# Reading a minibinder's interface with an ECF sigma factor

The target is an RNA polymerase sigma-70 factor of the ECF subfamily, from Pseudomonadota: MSAEILKRACEGDRDAFSALIETHYDFIHAVAWRWSGVASDAEDIAQEVCIRLARAIRGFRGNSSLRTWLYTMTLNAVRDHQRQAARRSREEKRLANDPLYSSPPPEHDGSGDDALWAAVRTLPEKQRDAVLLVYAEGLSHAAAADVIGCSEKTVSWNLHEARKRLKDLLRKEAV

The starting design is a 77-residue minibinder: SAEAIKQMNLGMFVNLLERLFIFFANDKDEDANEQENREAIERVLQILESIESQIRDPALMRYYKRVRRRIRRYLAQ

Computed backbone of the complex, before any changes:
């Protein structure tokens, strides 16, 4: 992706903005899917991100990584979506009086990667964010610190703590 | 496309597993436990191998095989 396409999109060029979306949509959708865990929600969230991007792109200065900025926007959209889903679930539970659930996942290919992703999602927020941003997305500690809103030392500390928790989880998860 | 997104997610998952492997293999903390780290690496390999059937992208398959080989070699020692 050329820096000129980004610059033109920031200046309001509609063709440049469309090209920017086409280039980054799969990244946005993948982030939304990874954090939400539901494919249909991921599509809705990615569309919402595109709407927010159209409104916000003129304010992007390019001093931070575009990928970091898109990641933050996507996380915010995921949080908004999950808050709406939680509200609906409480109302449905009140009406339906639904019992508990949570059975072990089946032993197929999706089960393996779903289990590790699920484990990462249960980490304390800063630990989860550090692992996903640095290990999965490949961001530098500095870029991850910007996304999280903390220091690089805090990123390093959270990665250290997360690795300890994941080691214990991996050792206990025979399945 | 849904397939392209799936392959991208699998690629990031392989990257996560590789990073965990590297960390556990080079754990230098004072309280590091080599047996616990080795057990975690064995589980990482197990999970890594469980996704092979989902990999369709040739570049991702080459990367996956390189990571798998590194972990297997480590555990054979």
């Amino acid at each position: 992706m050329s820096a000129e396409i980004l610059k033109r999109a920031c200046e309001g060029d509609r063709d440049a903005f469309s090209a920017l979306i086409e280039t980054h949509y799969d990244f946005i959708h993948a982030v939304a899917w990874r954090w939400s865990g539901v494919a249909s929600d991921a599509e809705d969230i990615a569309q919402e991100v595109c709407i927010r991007l159209a409104r916000a792109i003129r304010g992007f200065r390019g001093n931070s990584s575009l990928r970091t900025w898109l990641y933050t926007m996507t996380l915010n959209a995921v949080r908004d979506h999950q808050r709406q889903a939680a509200r609906r679930s409480r109302e449905e539970k009140r009406l339906a009086n639904d019992p508990l659930y949570s059975s072990p996942p089946p032993e197929h290919d999706g089960s393996g990667d779903d289990a590790l992703w699920a484990a990462v999602r249960t980490l304390p927020e800063k630990q989860r964010d550090a692992v996903l941003l640095v290990y999965a997305e490949g961001l530098s500690h500095a870029a991850a610190a910007d996304v999280i809103g903390c220091s690089e030392k805090t990123v390093s500390w959270n990665l250290h703590e997360a690795r300890k928790r994941l080691k214990d989880l991996l050792r206990k998860e025979a399945v | 496309s849904a397939e392209a997104i799936k392959q991208m997610n699998l690629g990031m998952f392989v990257n996560l597993l590789e990073r965990l492997f590297i960390f556990f293999a080079n754990d230098k903390d004072e309280d590091a436990n080599e047996q616990e780290n080795r057990e975690a690496i064995e589980r990482v390999l197990q999970i890594l191998e469980s996704i092979e059937s989902q990999i369709r992208d040739p570049a991702l398959m080459r990367y996956y095989k390189r990571v798998r080989r590194r972990i297997r070699r480590y555990l054979a020692q």

The site is mostly helical. The binder's first helix runs from target residues D26, A30, W33 and R34, across L116, W117, Y135 and A136, to the basic R163 and K167. Its second helix meets target K167, L170 and R171 at one end, and G112 and D113 at the other.

Structures and binding outcomes alike are in silico predictions, drawn from a model of the interface rather than measured. Each mutant is built on, and compared with, the best design so far, the incumbent. Substitutions always refer to the binder.

## 1. F23E

Would the F23E mutant be preferred over the starting design for engaging the target?

Result: Yes, it is predicted to bind better, and it becomes the incumbent. In the first helix, F23 only rests against target R163. Glutamate keeps that contact, adds a salt bridge to it and touches target Y135. Nearby, binder D27 pairs with target K167, although binder N15 loses a hydrogen bond. Matching the charge of this basic patch probably explains the gain.

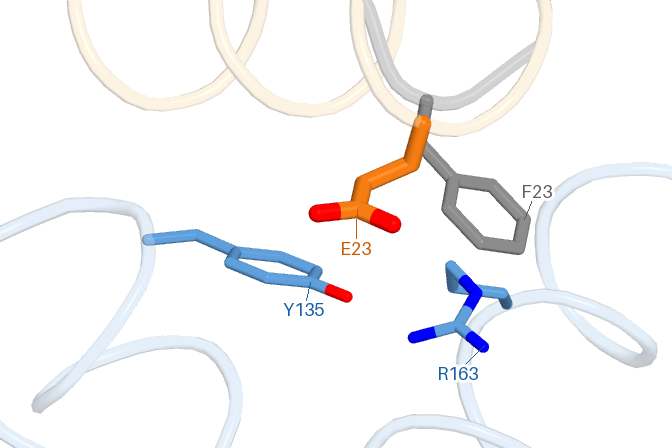
F23E beside target Y135 and R163, with the old side chain gray, the new one orange and target residues blue. Each close-up shows one of several predicted models, with close polar atoms joined by dashes; the text counts only contacts that most of the models share.

## 2. F13A/R43I

How would you characterise the impact of F13A/R43I on the bound state?

Result: The modelled bound state is stabilised, and both substitutions carry forward. In the first helix, F13 touches target D113, L116 and W117, whereas alanine touches only W117. In the second, isoleucine keeps arginine's contacts with target L170 and A174. Alanine may relieve crowding, and isoleucine may suit that nonpolar surface, but we cannot credit either alone.

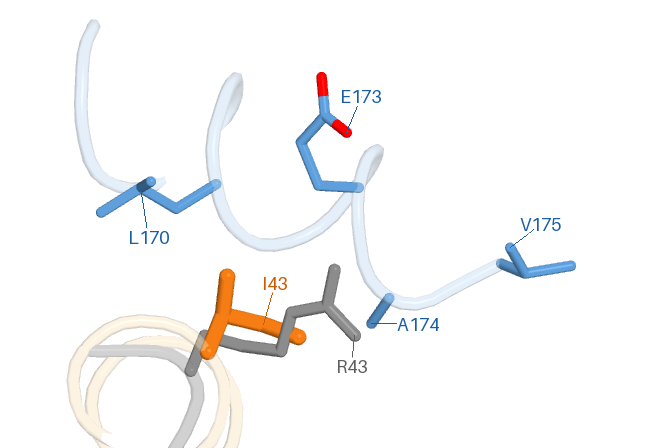
R43I with target L170, E173, A174 and V175.

## 3. L17F/I43F

Is L17F/I43F an upgrade over the incumbent for binding?

Result: No, it is a predicted downgrade, so the incumbent stays. F17, in the first helix, still meets target L116, while F43 adds target E173 to L170 and A174. Elsewhere, binder M12 loses target A136 and binder Q54 loses target S111. One or both rigid rings may nudge the binder out of position.

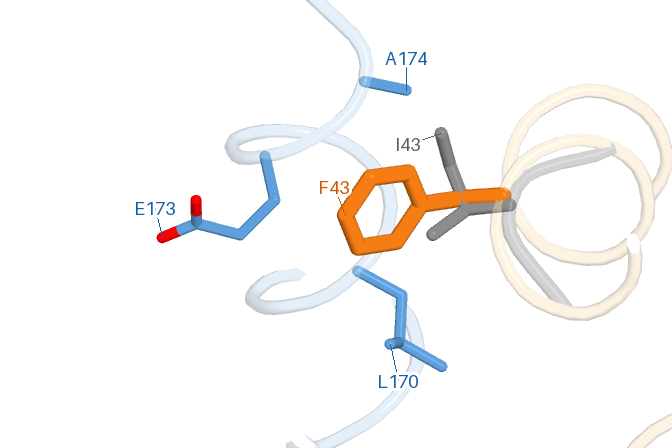
I43F with target L170, E173 and A174.

## 4. L10K

Can you tell me if L10K compromises binding?

Result: No, predicted binding is intact but about the same, so leucine stays. L10, in the first helix, only grazes target D113. Lysine forms a salt bridge with it and a hydrogen bond to target S111. At the interface's edge, these bonds may merely repay the cost of displacing water.

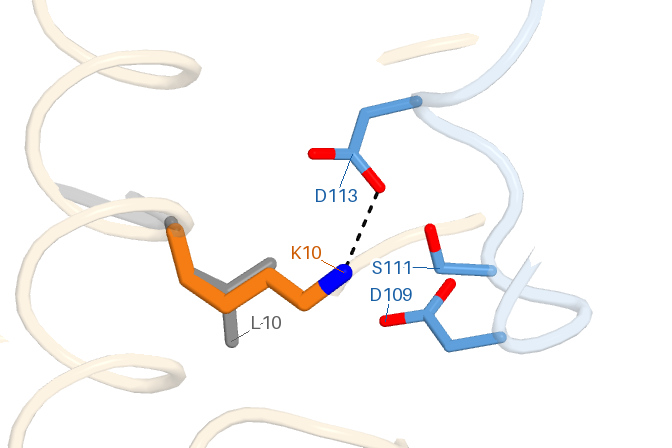
L10K near target D109, S111 and D113.

## 5. D29G

Would D29G be preferred over the incumbent for engaging the target?

Result: No, neither is predicted to bind better, and we keep aspartate. D29 sits in a binder loop and brushes target H160 and K164. Glycine makes no lasting contact, and the salt bridge from binder D27 to target K167 also goes. These loop contacts appear to contribute little.

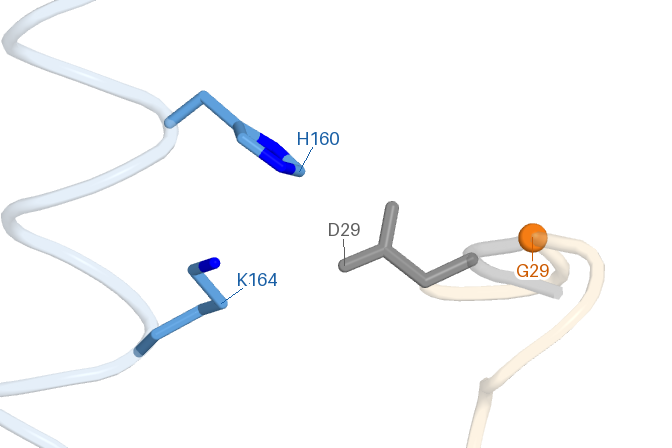
D29G near target H160 and K164.

## 6. A40L

What does A40L do to the bound state?

Result: Its computed stability is essentially unaltered, and the incumbent stands. Alanine and leucine both lean on target K167 from the second helix, so the extra bulk finds no new partner. Binder E39 loses its salt bridge to target R171, with no evident net cost.

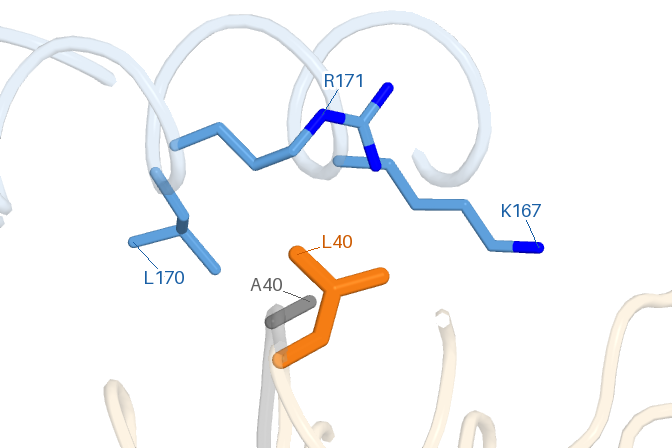
A40L with target K167, L170 and R171.

## 7. M12A

Is M12A an upgrade over the incumbent?

Result: Yes, it is a predicted upgrade and becomes the new incumbent. M12, in the first helix, contacts target R34, W117, A136 and E137. Alanine keeps all but E137, and a few contacts elsewhere disappear too. The contacts alone do not explain the gain; perhaps a small side chain lets the helix sit with less strain.

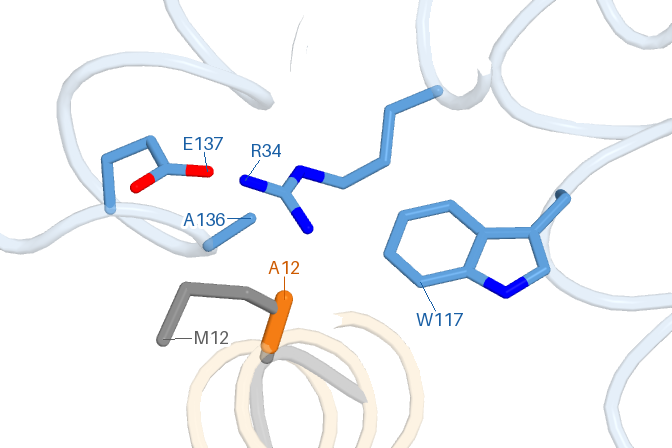
M12A among target R34, W117, A136 and E137.

## 8. A13L/I43R

Does A13L/I43R compromise binding?

Result: No, binding is expected to stay about level, and the pair is not adopted. L13 keeps target W117 and adds D113. R43 holds target L170 but gives up R171 and A174. The substitutions may each be harmless, or their effects may cancel.

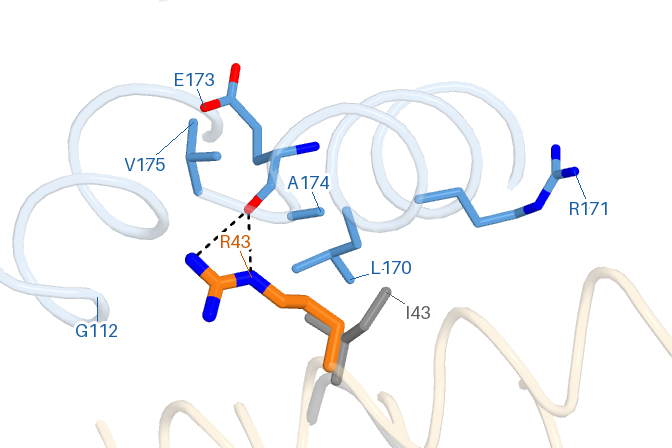
I43R with target G112, L170, R171, E173, A174 and V175.

## 9. E36W/I43T

Would the E36W/I43T mutant engage the target better than the incumbent?

Result: No, the predictions rate them alike, so the incumbent remains. In the second helix, tryptophan lies against target R171 just as glutamate does. T43 still touches target L170, trading isoleucine's other packing for hydrogen bonds to the backbone of L170 and A174. Those bonds may compensate for the smaller nonpolar surface.

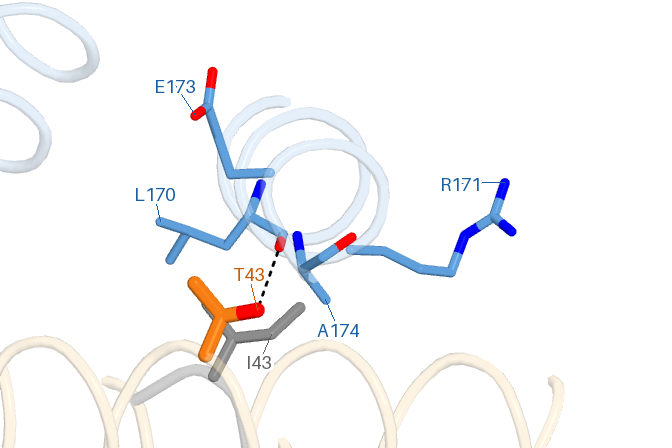
I43T with target L170, R171, E173 and A174.

## 10. I51V

How would you describe the effect of I51V on the bound state?

Result: The modelled complex is about as stable as before, and isoleucine stays. I51, in the second helix, contacts target G112 and D113. Valine, one carbon smaller, reaches only D113, suggesting that this position's contact with G112 is dispensable.

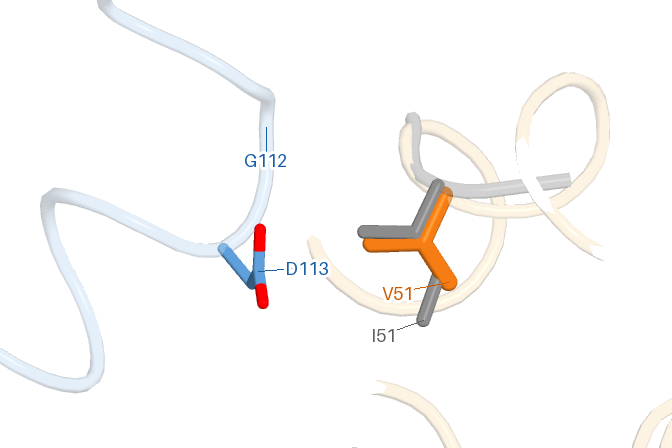
I51V beside target G112 and D113.

## 11. I51Q

Is I51Q an upgrade for binding?

Result: No, it is a predicted sideways move and is not carried forward. Polar glutamine holds neither target G112 nor D113 steadily, while binder L16 picks up target V131. Taken with valine, this suggests that position 51 bears little of the load.

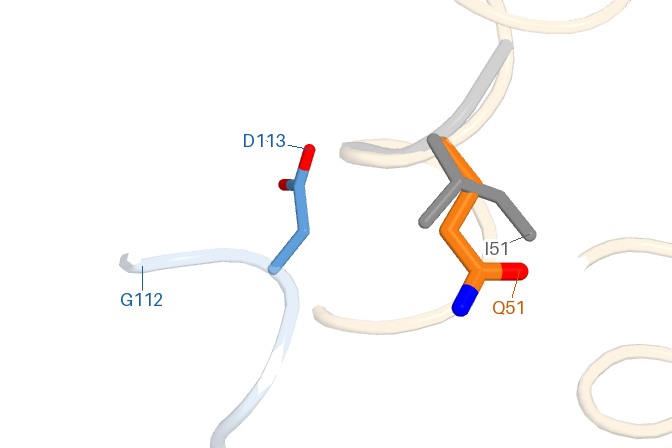
I51Q beside target G112 and D113.

## 12. F24Y/I43R

Can you tell whether F24Y/I43R compromises binding?

Result: It does not; computed binding is about the same, and the incumbent holds. In the first helix, tyrosine preserves phenylalanine's packing against target R163 and K167 and adds hydrogen bonds to their backbone. However, R43 loses target R171, and binder D27 loses its salt bridge to target K167. Gains and losses may balance.

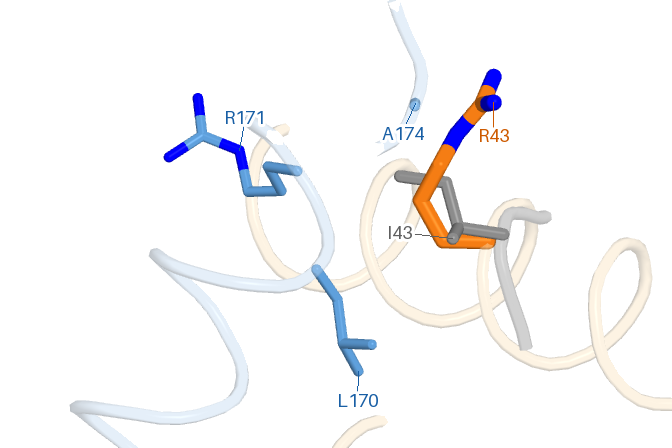
I43R with target L170, R171 and A174.

## 13. L17M/I43R

Would L17M/I43R be preferred over the incumbent?

Result: No, neither has a predicted advantage, so nothing carries forward. Methionine, flexible and nonpolar, keeps leucine's contact with target L116. R43 touches target L170 and E173 instead of L170, R171 and A174. Arginine's hydrocarbon stem may partly stand in for isoleucine.

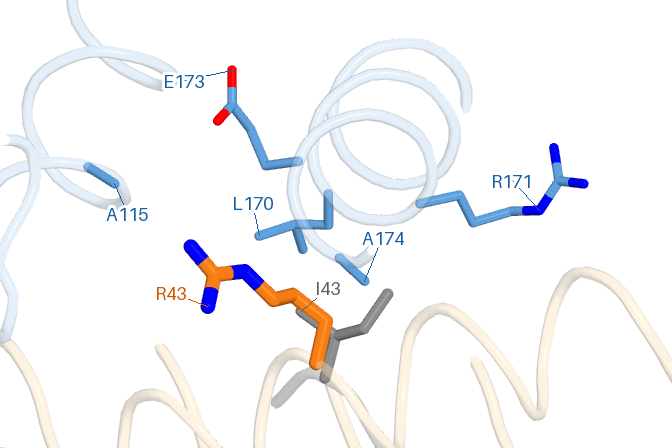
I43R with target A115, L170, R171, E173 and A174.

## 14. L10I

What is the impact of L10I on the bound state?

Result: Its predicted stability is much the same, and we keep leucine. The faint contact with target D113 fades with isoleucine. Since lysine also makes little difference here, position 10 looks peripheral.

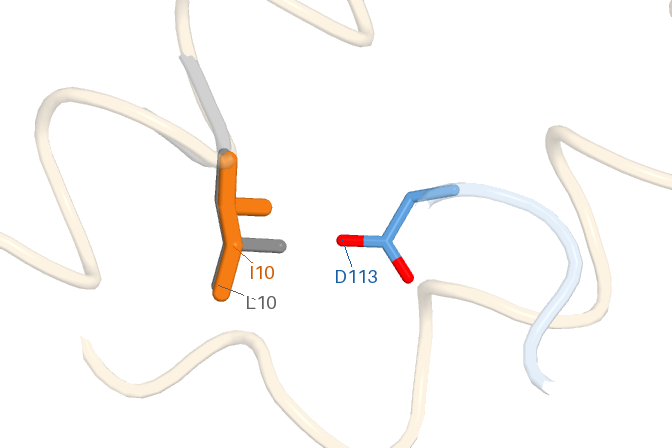
L10I near target D113.

## 15. I43M

Does I43M count as an upgrade over the incumbent?

Result: No, the model predicts a sideways move, and isoleucine remains. Methionine keeps target L170 and A174 and exchanges R171 for E173. This patch seems to accept a flexible nonpolar chain as readily as a branched one.

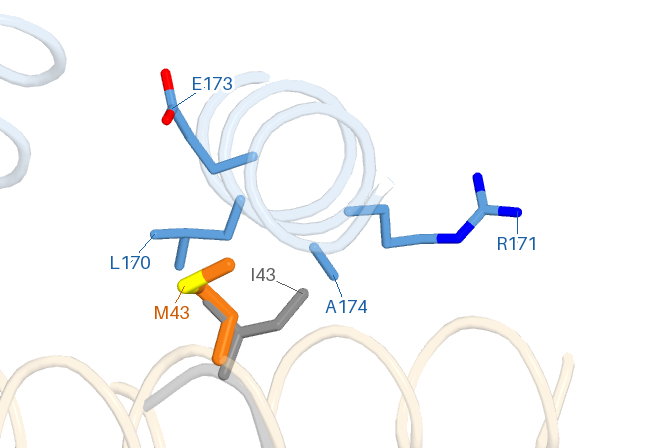
I43M with target L170, R171, E173 and A174.

## 16. A12W/L16W

Does A12W/L16W compromise binding?

Result: Yes, predicted binding is severely compromised, and the incumbent stays. W12 keeps target R34 and gains E137, but loses W117 and A136. One helical turn along, W16 adds target V120, V131 and L132 to leucine's L116, Y135 and A136. Meanwhile, binder N9, A13 and N15 lose their packing against target A30, W117 and A136, respectively. The added bulk probably levers this stretch of helix away, though we cannot divide the blame between the two rings.

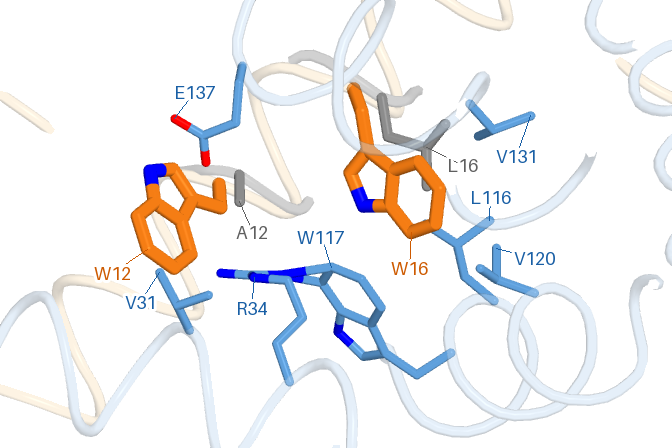
A12W/L16W among target V31, R34, L116, W117, V120, V131 and E137.

## What does this target want from a binder?

The best design is mutant 7, which carries M12A/F13A/F23E/R43I relative to the start: SAEAIKQMNLGAAVNLLERLFIEFANDKDEDANEQENREAIEIVLQILESIESQIRDPALMRYYKRVRRRIRRYLAQ

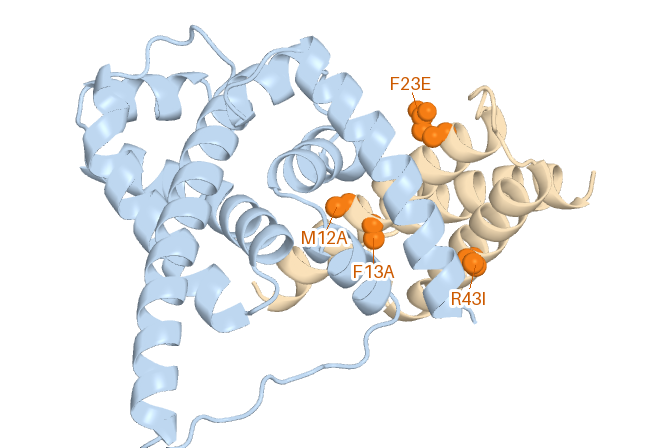
The whole final complex, with the target pale blue, the binder pale orange and side chains that differ from the start as orange spheres.

This design is predicted to bind far better than the start, and its interface is modelled with confidence. The first helix carries most of the contact. Binder I5, M8 and N9 meet the target helix spanning D26 to R34, while binder L16, L17 and L20 cover target L116 and Y135. Binder F24 rests against target R163 and K167.

The predictions favor a small side chain at binder position 12, facing target R34, W117 and A136, and an acidic one at 23, facing target R163. Each preference rests on a single substitution tested alone. They also favor alanine at 13 together with isoleucine at 43, beside target L170, although methionine serves about as well at 43. Binder positions 10, 29, 40 and 51 tolerate the substitutions tried, and extra polar bonds at the rim bring no clear predicted gain.

The combinations to avoid are phenylalanines at 17 and 43 and, above all, tryptophans at 12 and 16. Overall, the predictions favor compact side chains where the first helix crosses target W117 and A136, aliphatic packing around L116, and negative charge opposite R163.